Side-chain changes in a minibinder against GEO10396p1

The starting design is a 79-residue minibinder that lays two helices across a mostly helical surface of GEO10396p1, a protein from the melanogaster group of fruit flies. All structures and binding effects described here come from computation, not measurement.

Target sequence: MSSSSSEAIQLQTNDGVIHTVDMRFALQICPVRNMIMQERQKNLHTDDVIPLPRVDAKNLRFIIKWWTSVQNLDENLLTMGKRKLKQLLTAEHANHQFLLQIILAADYLQMEKFLLISTHLMADALNECESVEEIRRKFFWNKV

Starting binder: MKSRRQLAVEFLARLYKASIRVAEEKGSDRSPRELLQASYIFAISLYGDNPEDMSDEEFERKAAEKGLPIEFVREVLAA

Structure prediction before any mutation:
């Protein structure tokens, strides 16, 4: 009854993995927030696992790491958020295709702050490429 | 709810404008034409380029409303 400050939500990614996340993160995910609000309107309180059918576990874990590192940032969100994202991508040894995959996941989750920051970081990558052909090789090699 | 092409034009504008700003900050010699073309490739790769959602003419109009260079937008739509 009195555990609202420690509330946790269970999310299931499309690979079957179950992730326990705090309510603050869950409310950043528009489809999850909408489901929670709908349940409250019907006066229903379930502890059911919420499926995320278009997001895999690797992408969700990365997004949680990023959100955790930036959740208290306000006026420095673009600069510091980009810096934190770059640090995390480097630590994961991520390539540019991974960044595109997490952008798709974040768009499905409607995480506007992540989309803003990731787009700016992608702009850095665009400016480092010498041609459209280089961009196609680095980001879309399996589509050419 | 926004169509996929509406999401694409919004992403195109966001990425292009960010790329121009980065180019200015870094002193890059990357041309606006190249940056728009690259940004368009990302936008359609993420959201598709289905004209049934929004015609090419409407896409161009919305891109112009967002301040994108129309001649380069026409170029990427024609390819």
């Amino acid at each position: 009854m009195s555990s609202s400050s420690s509330e946790a939500i269970q999310l299931q990614t499309n690979d079957g993995v179950i992730h326990t996340v705090d309510m603050r993160f869950a409310l950043q995910i528009c489809p999850v927030r909408n489901m929670i609000m709908q349940e409250r309107q019907k006066n229903l309180h379930t502890d059911d696992v919420i499926p995320l059918p278009r997001v895999d576990a690797k992408n969700l874990r990365f997004i949680i790491k990023w959100w955790t590192s930036v959740q208290n940032l306000d006026e420095n969100l673009l600069t510091m958020g980009k810096r934190k994202l770059k640090q995390l991508l480097t630590a994961e040894h991520a390539n540019h295709q991974f960044l595109l995959q997490i952008i798709l996941a974040a768009d499905y989750l409607q995480m506007e702050k992540f989309l803003l920051i990731s787009t700016h970081l992608m702009a850095d990558a665009l400016n480092e490429c010498e041609s459209v052909e280089e961009i196609r090789r680095k980001f879309f090699w399996n589509k050419v | 709810m926004k169509s996929r092409r509406q999401l694409a034009v919004e992403f195109l504008a966001r990425l292009y404008k960010a790329s121009i700003r980065v180019a200015e900050e870094k002193g890059s010699d990357r041309s606006p034409r190249e940056l728009l073309q690259a940004s368009y490739i990302f936008a359609i790769s993420l959201y598709g380029d289905n004209p049934e959602d929004m015609s090419d003419e409407e896409f161009e109009r919305k891109a112009a409303e967002k301040g994108l260079p129309i001649e380069f937008v026409r170029e990427v739509l024609a390819a």

On the binder's first helix, Leu15, Ala18 and Val22 follow the target from Thr119 to Asn127. Arg30, in the binder's connecting loop, reaches target Cys129 and Glu130, while the second helix sets Ala38, Ile41 and Phe42 against a hydrophobic patch that includes target Leu126 and Phe140. Each round mutates the baseline, meaning the best design so far.

Round 1 tests p.Arg30Glu, and computed scoring against the target places it far below the baseline. Binder Arg30 hydrogen-bonds to the backbone of target Cys129 and rests against Glu130, whereas the mutant cannot be placed reliably. Glutamate cannot donate that hydrogen bond, and the acidic target loop probably repels it.

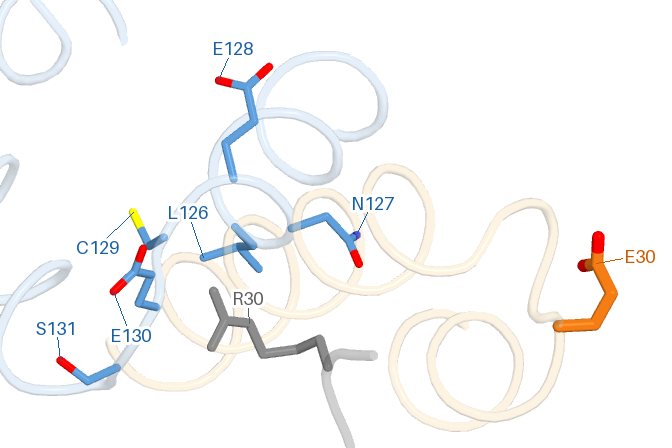
Mutation p.Arg30Glu overlaid on the baseline pose near target Cys129 and Glu130, with the old side chain gray, the new one orange and target residues blue. In every panel, a dashed line is a polar contact in that particular model; the text follows the consensus of the predictions, so the two can differ.

Round 2 brings p.Val22Trp. Honestly, this mutant looks like a large step backward in predicted binding. Binder Val22 nestles among target His120, Ala123, Asp124 and Asn127, but with tryptophan no trustworthy arrangement emerges. The indole ring is probably too large for a place where two helices meet closely.

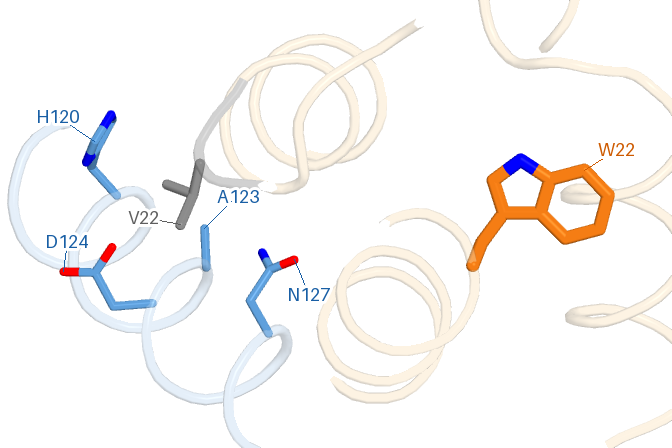
Mutation p.Val22Trp overlaid on the baseline pose, with target His120, Ala123, Asp124 and Asn127.

In round 3, according to the structural model, p.Ala18His sharply decreases binding. The methyl group of binder Ala18 lies against target His120, and with histidine the binder's placement becomes uncertain. A likely reading is that the gap has little room for anything larger than alanine.

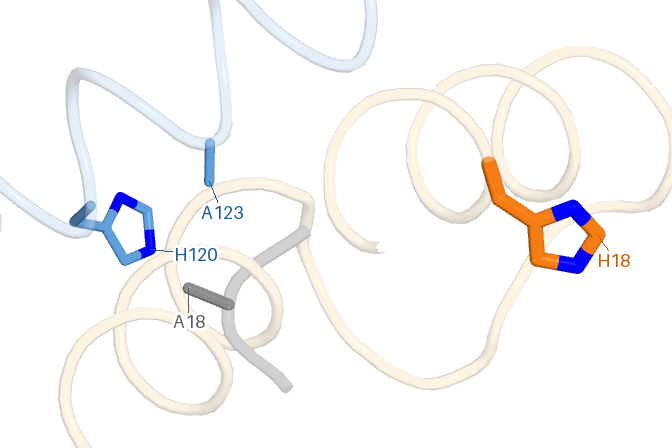
Mutation p.Ala18His overlaid on the baseline pose, with target His120 and Ala123.

In the p.Phe42Thr variant of round 4, predicted binding is stronger than in the baseline. Binder Phe42 presses against target Met122, Leu126, Ile135, Phe139 and Phe140, a patch that threonine only grazes. The contacts do not explain the gain, though a smaller side chain might let the helix settle more comfortably. The mutation is carried forward.

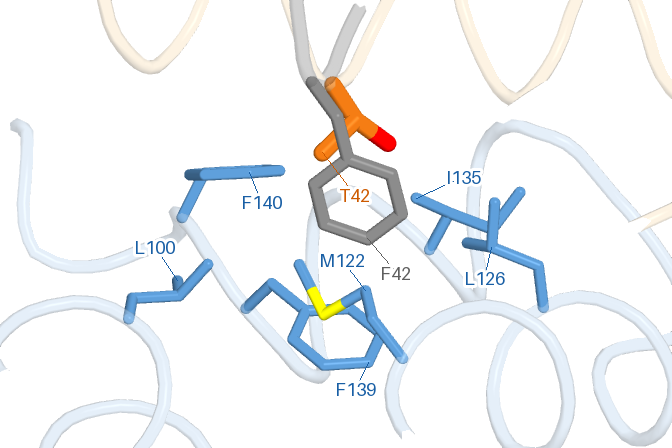
Mutation p.Phe42Thr among target Met122, Leu126, Ile135, Phe139 and Phe140.

In round 5, p.Leu15Tyr in the binder is expected to lower affinity greatly. Leu15 fits against target Thr119, Met122, Ala123 and Leu126, while the tyrosine variant finds no dependable position. This largely nonpolar surface seems to suit a compact aliphatic group better than a long ring tipped with a hydroxyl.

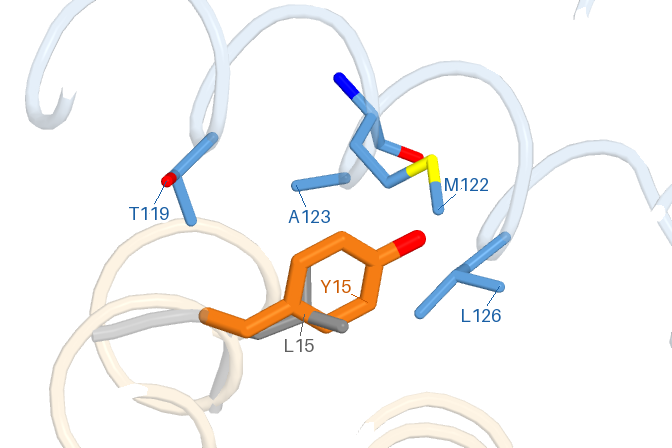
Mutation p.Leu15Tyr overlaid on the baseline pose, with target Thr119, Met122, Ala123 and Leu126.

Round 6 tries p.Ser39Arg, and one would expect this variant to bind much more weakly than the baseline. Binder Ser39 only brushes target Leu126, yet with arginine the complex is no longer modelled with confidence. A long, charged side chain may be hard to accommodate beside that hydrophobic residue.

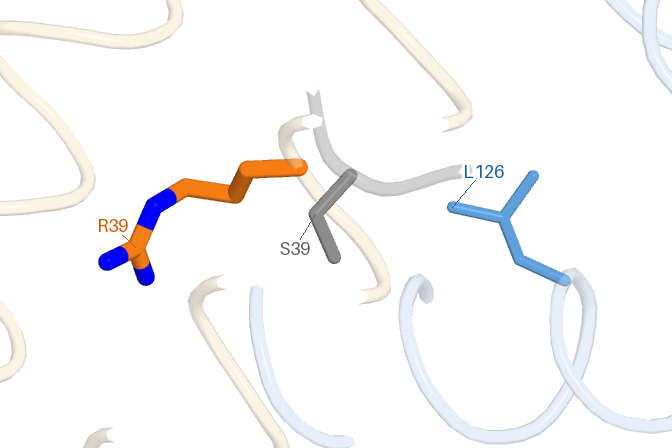
Mutation p.Ser39Arg beside target Leu126.

Computed scoring of p.Lys26Gln in round 7 places it about level with the baseline. Binder Lys26 forms a salt bridge with target Glu128, whereas glutamine merely skims Asp124 and Asn127. Binder Ile41 also loses contact with target Arg136. The salt bridge appears to add little, as is common for charge pairs exposed to water. Lysine stays.

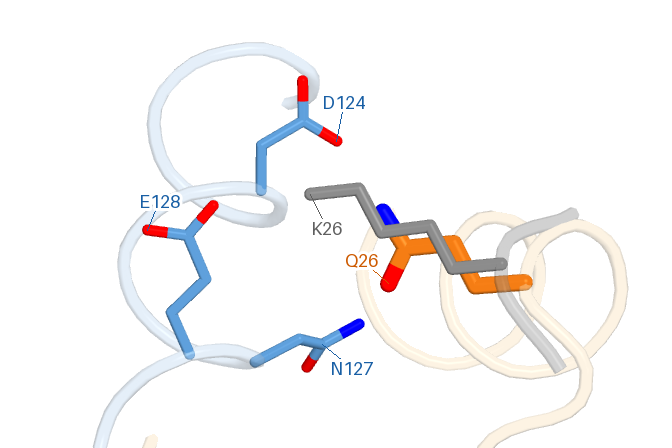
Mutation p.Lys26Gln near target Asp124, Asn127 and Glu128.

Round 8 introduces p.Arg21Glu, which frankly looks like an improvement in the prediction. Binder Arg21 leans on target His120, while glutamate hardly reaches it. Less contact is no explanation in itself, though reversing the charge may improve the local electrostatics. Glu21 joins Thr42 in the baseline.

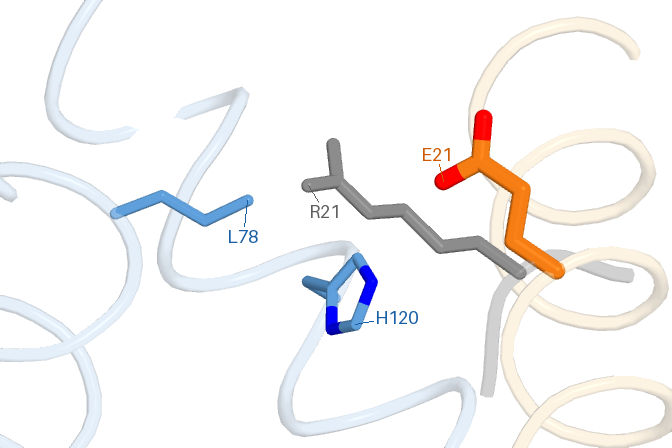
Mutation p.Arg21Glu with target Leu78 and His120.

In round 9, the structural model indicates that p.Arg30Asp decreases binding. The binder arginine's hold on target Cys129 and Glu130 disappears, and aspartate makes only glancing contact with Asn127. As with glutamate, the likely cost is a lost hydrogen bond together with a negative charge beside an acidic loop.

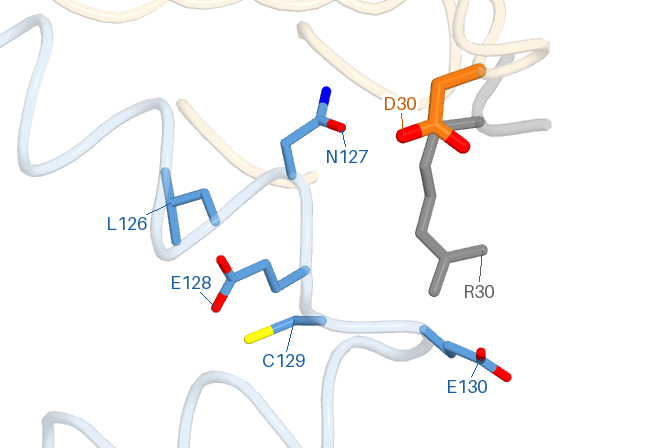
Mutation p.Arg30Asp near target Asn127, Cys129 and Glu130.

In the p.Arg4Phe variant of round 10, the modelled association is about as strong as in the baseline. Binder Arg4 hydrogen-bonds to target Tyr108, and phenylalanine finds no lasting partner. That hydrogen bond seems dispensable, but removing it gains nothing, so arginine remains.

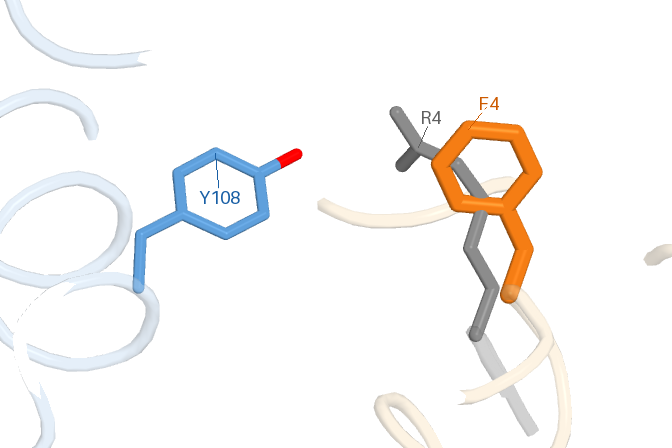
Mutation p.Arg4Phe beside target Tyr108.

In round 11, p.Phe11Met in the binder is expected to raise affinity substantially. Both side chains rest on target Ile103. Elsewhere, binder Leu35 gains contact with target Asn127, while binder Arg14 leaves target Thr119 and binder Leu15 leaves target Ala123 and Leu126. These exchanges do not clearly account for so large a gain, although flexible methionine may fit against isoleucine more easily than a rigid ring does. Met11 enters the baseline.

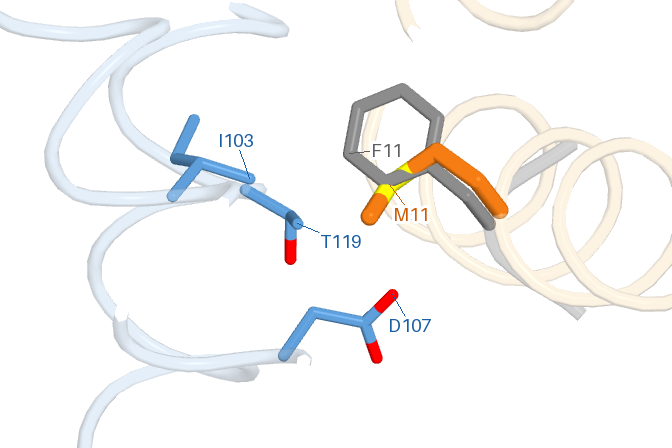
Mutation p.Phe11Met with target Ile103, Asp107 and Thr119.

Round 12 applies p.Leu15Tyr to this updated baseline, and one would expect the variant to bind far more weakly. Tyrosine keeps leucine's contacts with target Thr119 and Met122 and adds Ile103, while binder Met11 reaches target Asp107. However, target Asn127 loses both its backbone-mediated hydrogen bond with binder Ser19 and its contact with binder Leu35. The larger ring may wedge the helices apart, which would fit both tyrosine results.

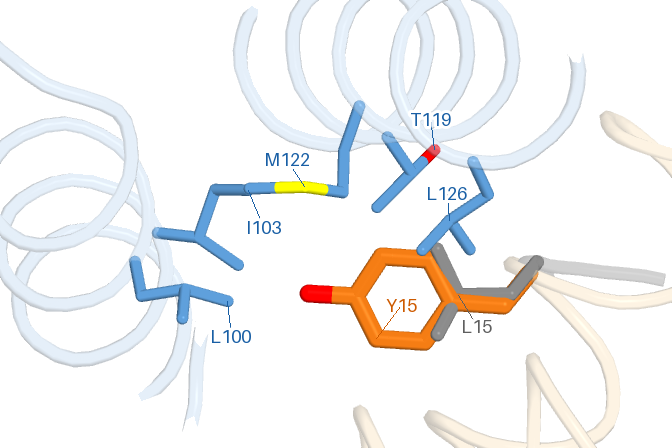
Mutation p.Leu15Tyr among target Ile103, Thr119 and Met122.

Round 13 tests p.Ser45Val, and the computed ranking puts it roughly level with the baseline. Either binder residue lies against target Phe140, but only the serine design shows a hydrogen bond, involving backbone, to target Lys143. Valine's extra nonpolar surface may offset that loss. Serine is retained.

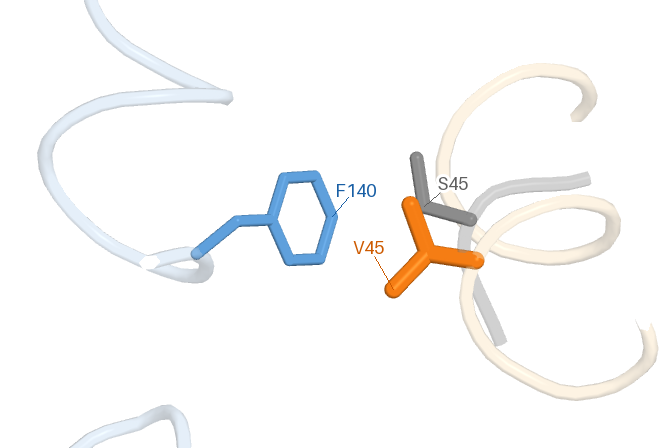
Mutation p.Ser45Val beside target Phe140.

Round 14 brings p.Ala18Leu. Honestly, the prediction makes this look like a major setback. Binder Ala18 sits against target His120, but leucine meets Glu112 instead as the binder shifts position. Binder Val22 loses target Ala123 and Asp124, and binder Leu35 loses target Asn127. Together with the histidine result, this suggests that bulk here prevents the first helix from seating.

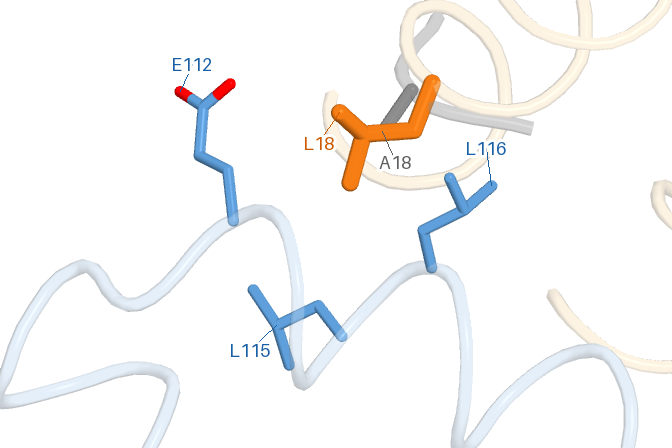
Mutation p.Ala18Leu, with the old binder overlaid on the new pose, near target Glu112, Leu115 and Leu116.

In round 15, according to the structural model, p.Ala38Trp leaves binding essentially unaffected. Binder Ala38 touches target Leu126, whereas tryptophan spreads over Cys129, Glu130, Ser131, Val132 and Ile135. Binder Met11 and Arg14 gain target Thr119, but Met11 leaves target Ile103, binder Ser19 and Leu35 lose target Asn127, and binder Glu10 approaches the similarly charged target Asp107. Gains and losses plausibly cancel, and alanine stays.

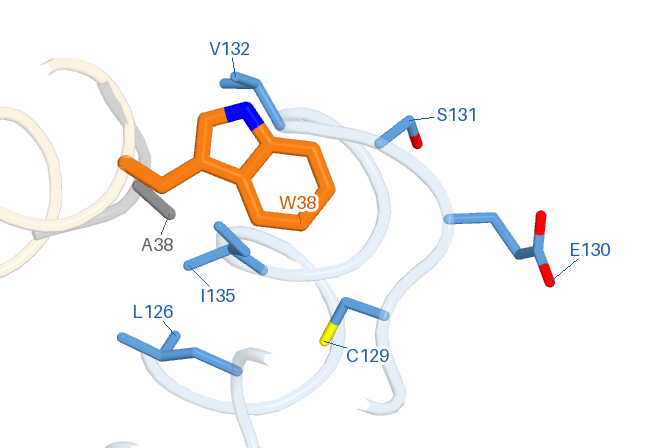
Mutation p.Ala38Trp with target Leu126, Cys129, Glu130, Ser131, Val132 and Ile135.

In the p.Lys2Ser variant of round 16, predicted binding is about as strong as in the baseline. Neither side chain at this end of the binder touches the target consistently, which probably explains the indifference. Binder Leu35 and Ala38 lose their respective contacts with target Asn127 and Leu126 at no evident cost. The mutation is not kept.

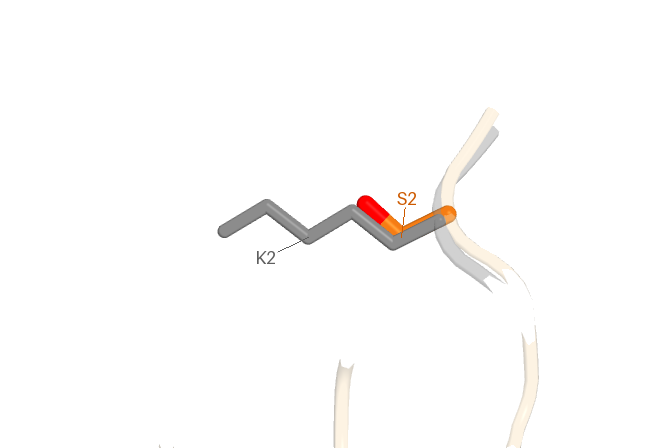
Mutation p.Lys2Ser, with no target residue near enough to draw.

The best design overall combines p.Phe11Met, p.Arg21Glu and p.Phe42Thr. Its predicted binding is far better than that of the starting design, and its interface is modelled with confidence.

Final binder: MKSRRQLAVEMLARLYKASIEVAEEKGSDRSPRELLQASYITAISLYGDNPEDMSDEEFERKAAEKGLPIEFVREVLAA

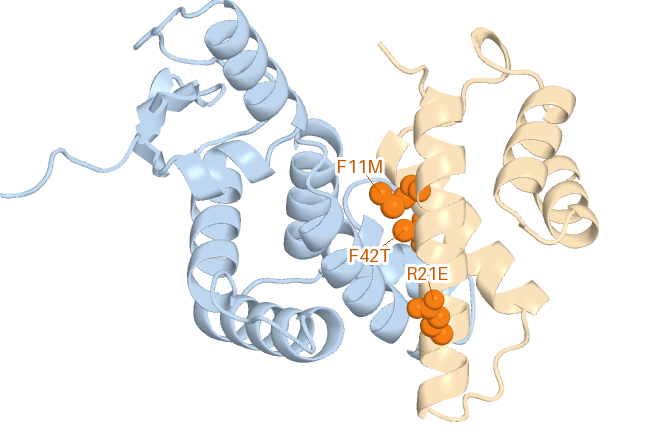
The whole final complex, with the target pale blue, the binder pale orange and the side chains that differ from the start as orange spheres.

Against this target, the predictions favor a closely fitting first helix with modest side chains. That means flexible, nonpolar Met11 on target Ile103, aliphatic Leu15 on target Thr119 and Met122, tiny Ala18 on target His120, and compact Val22 beside target Ala123. Glutamate is preferred to arginine at binder position 21. In the binder's loop, they favor Arg30, a positively charged hydrogen-bond donor facing target Cys129 and Glu130. On the second helix, they prefer small Thr42 to phenylalanine near target Phe140, with binder Ala38, Ile41 and Leu46 covering nearby hydrophobic residues.

The predictions argue against bulkier residues at binder positions 15, 18 and 22, acids at position 30, and arginine at position 39. Positions 2, 4, 26, 38 and 45 tolerate the substitutions tried without benefiting from them. Overall, the models favor side chains that let both helices sit close to the target over those that simply touch more of it.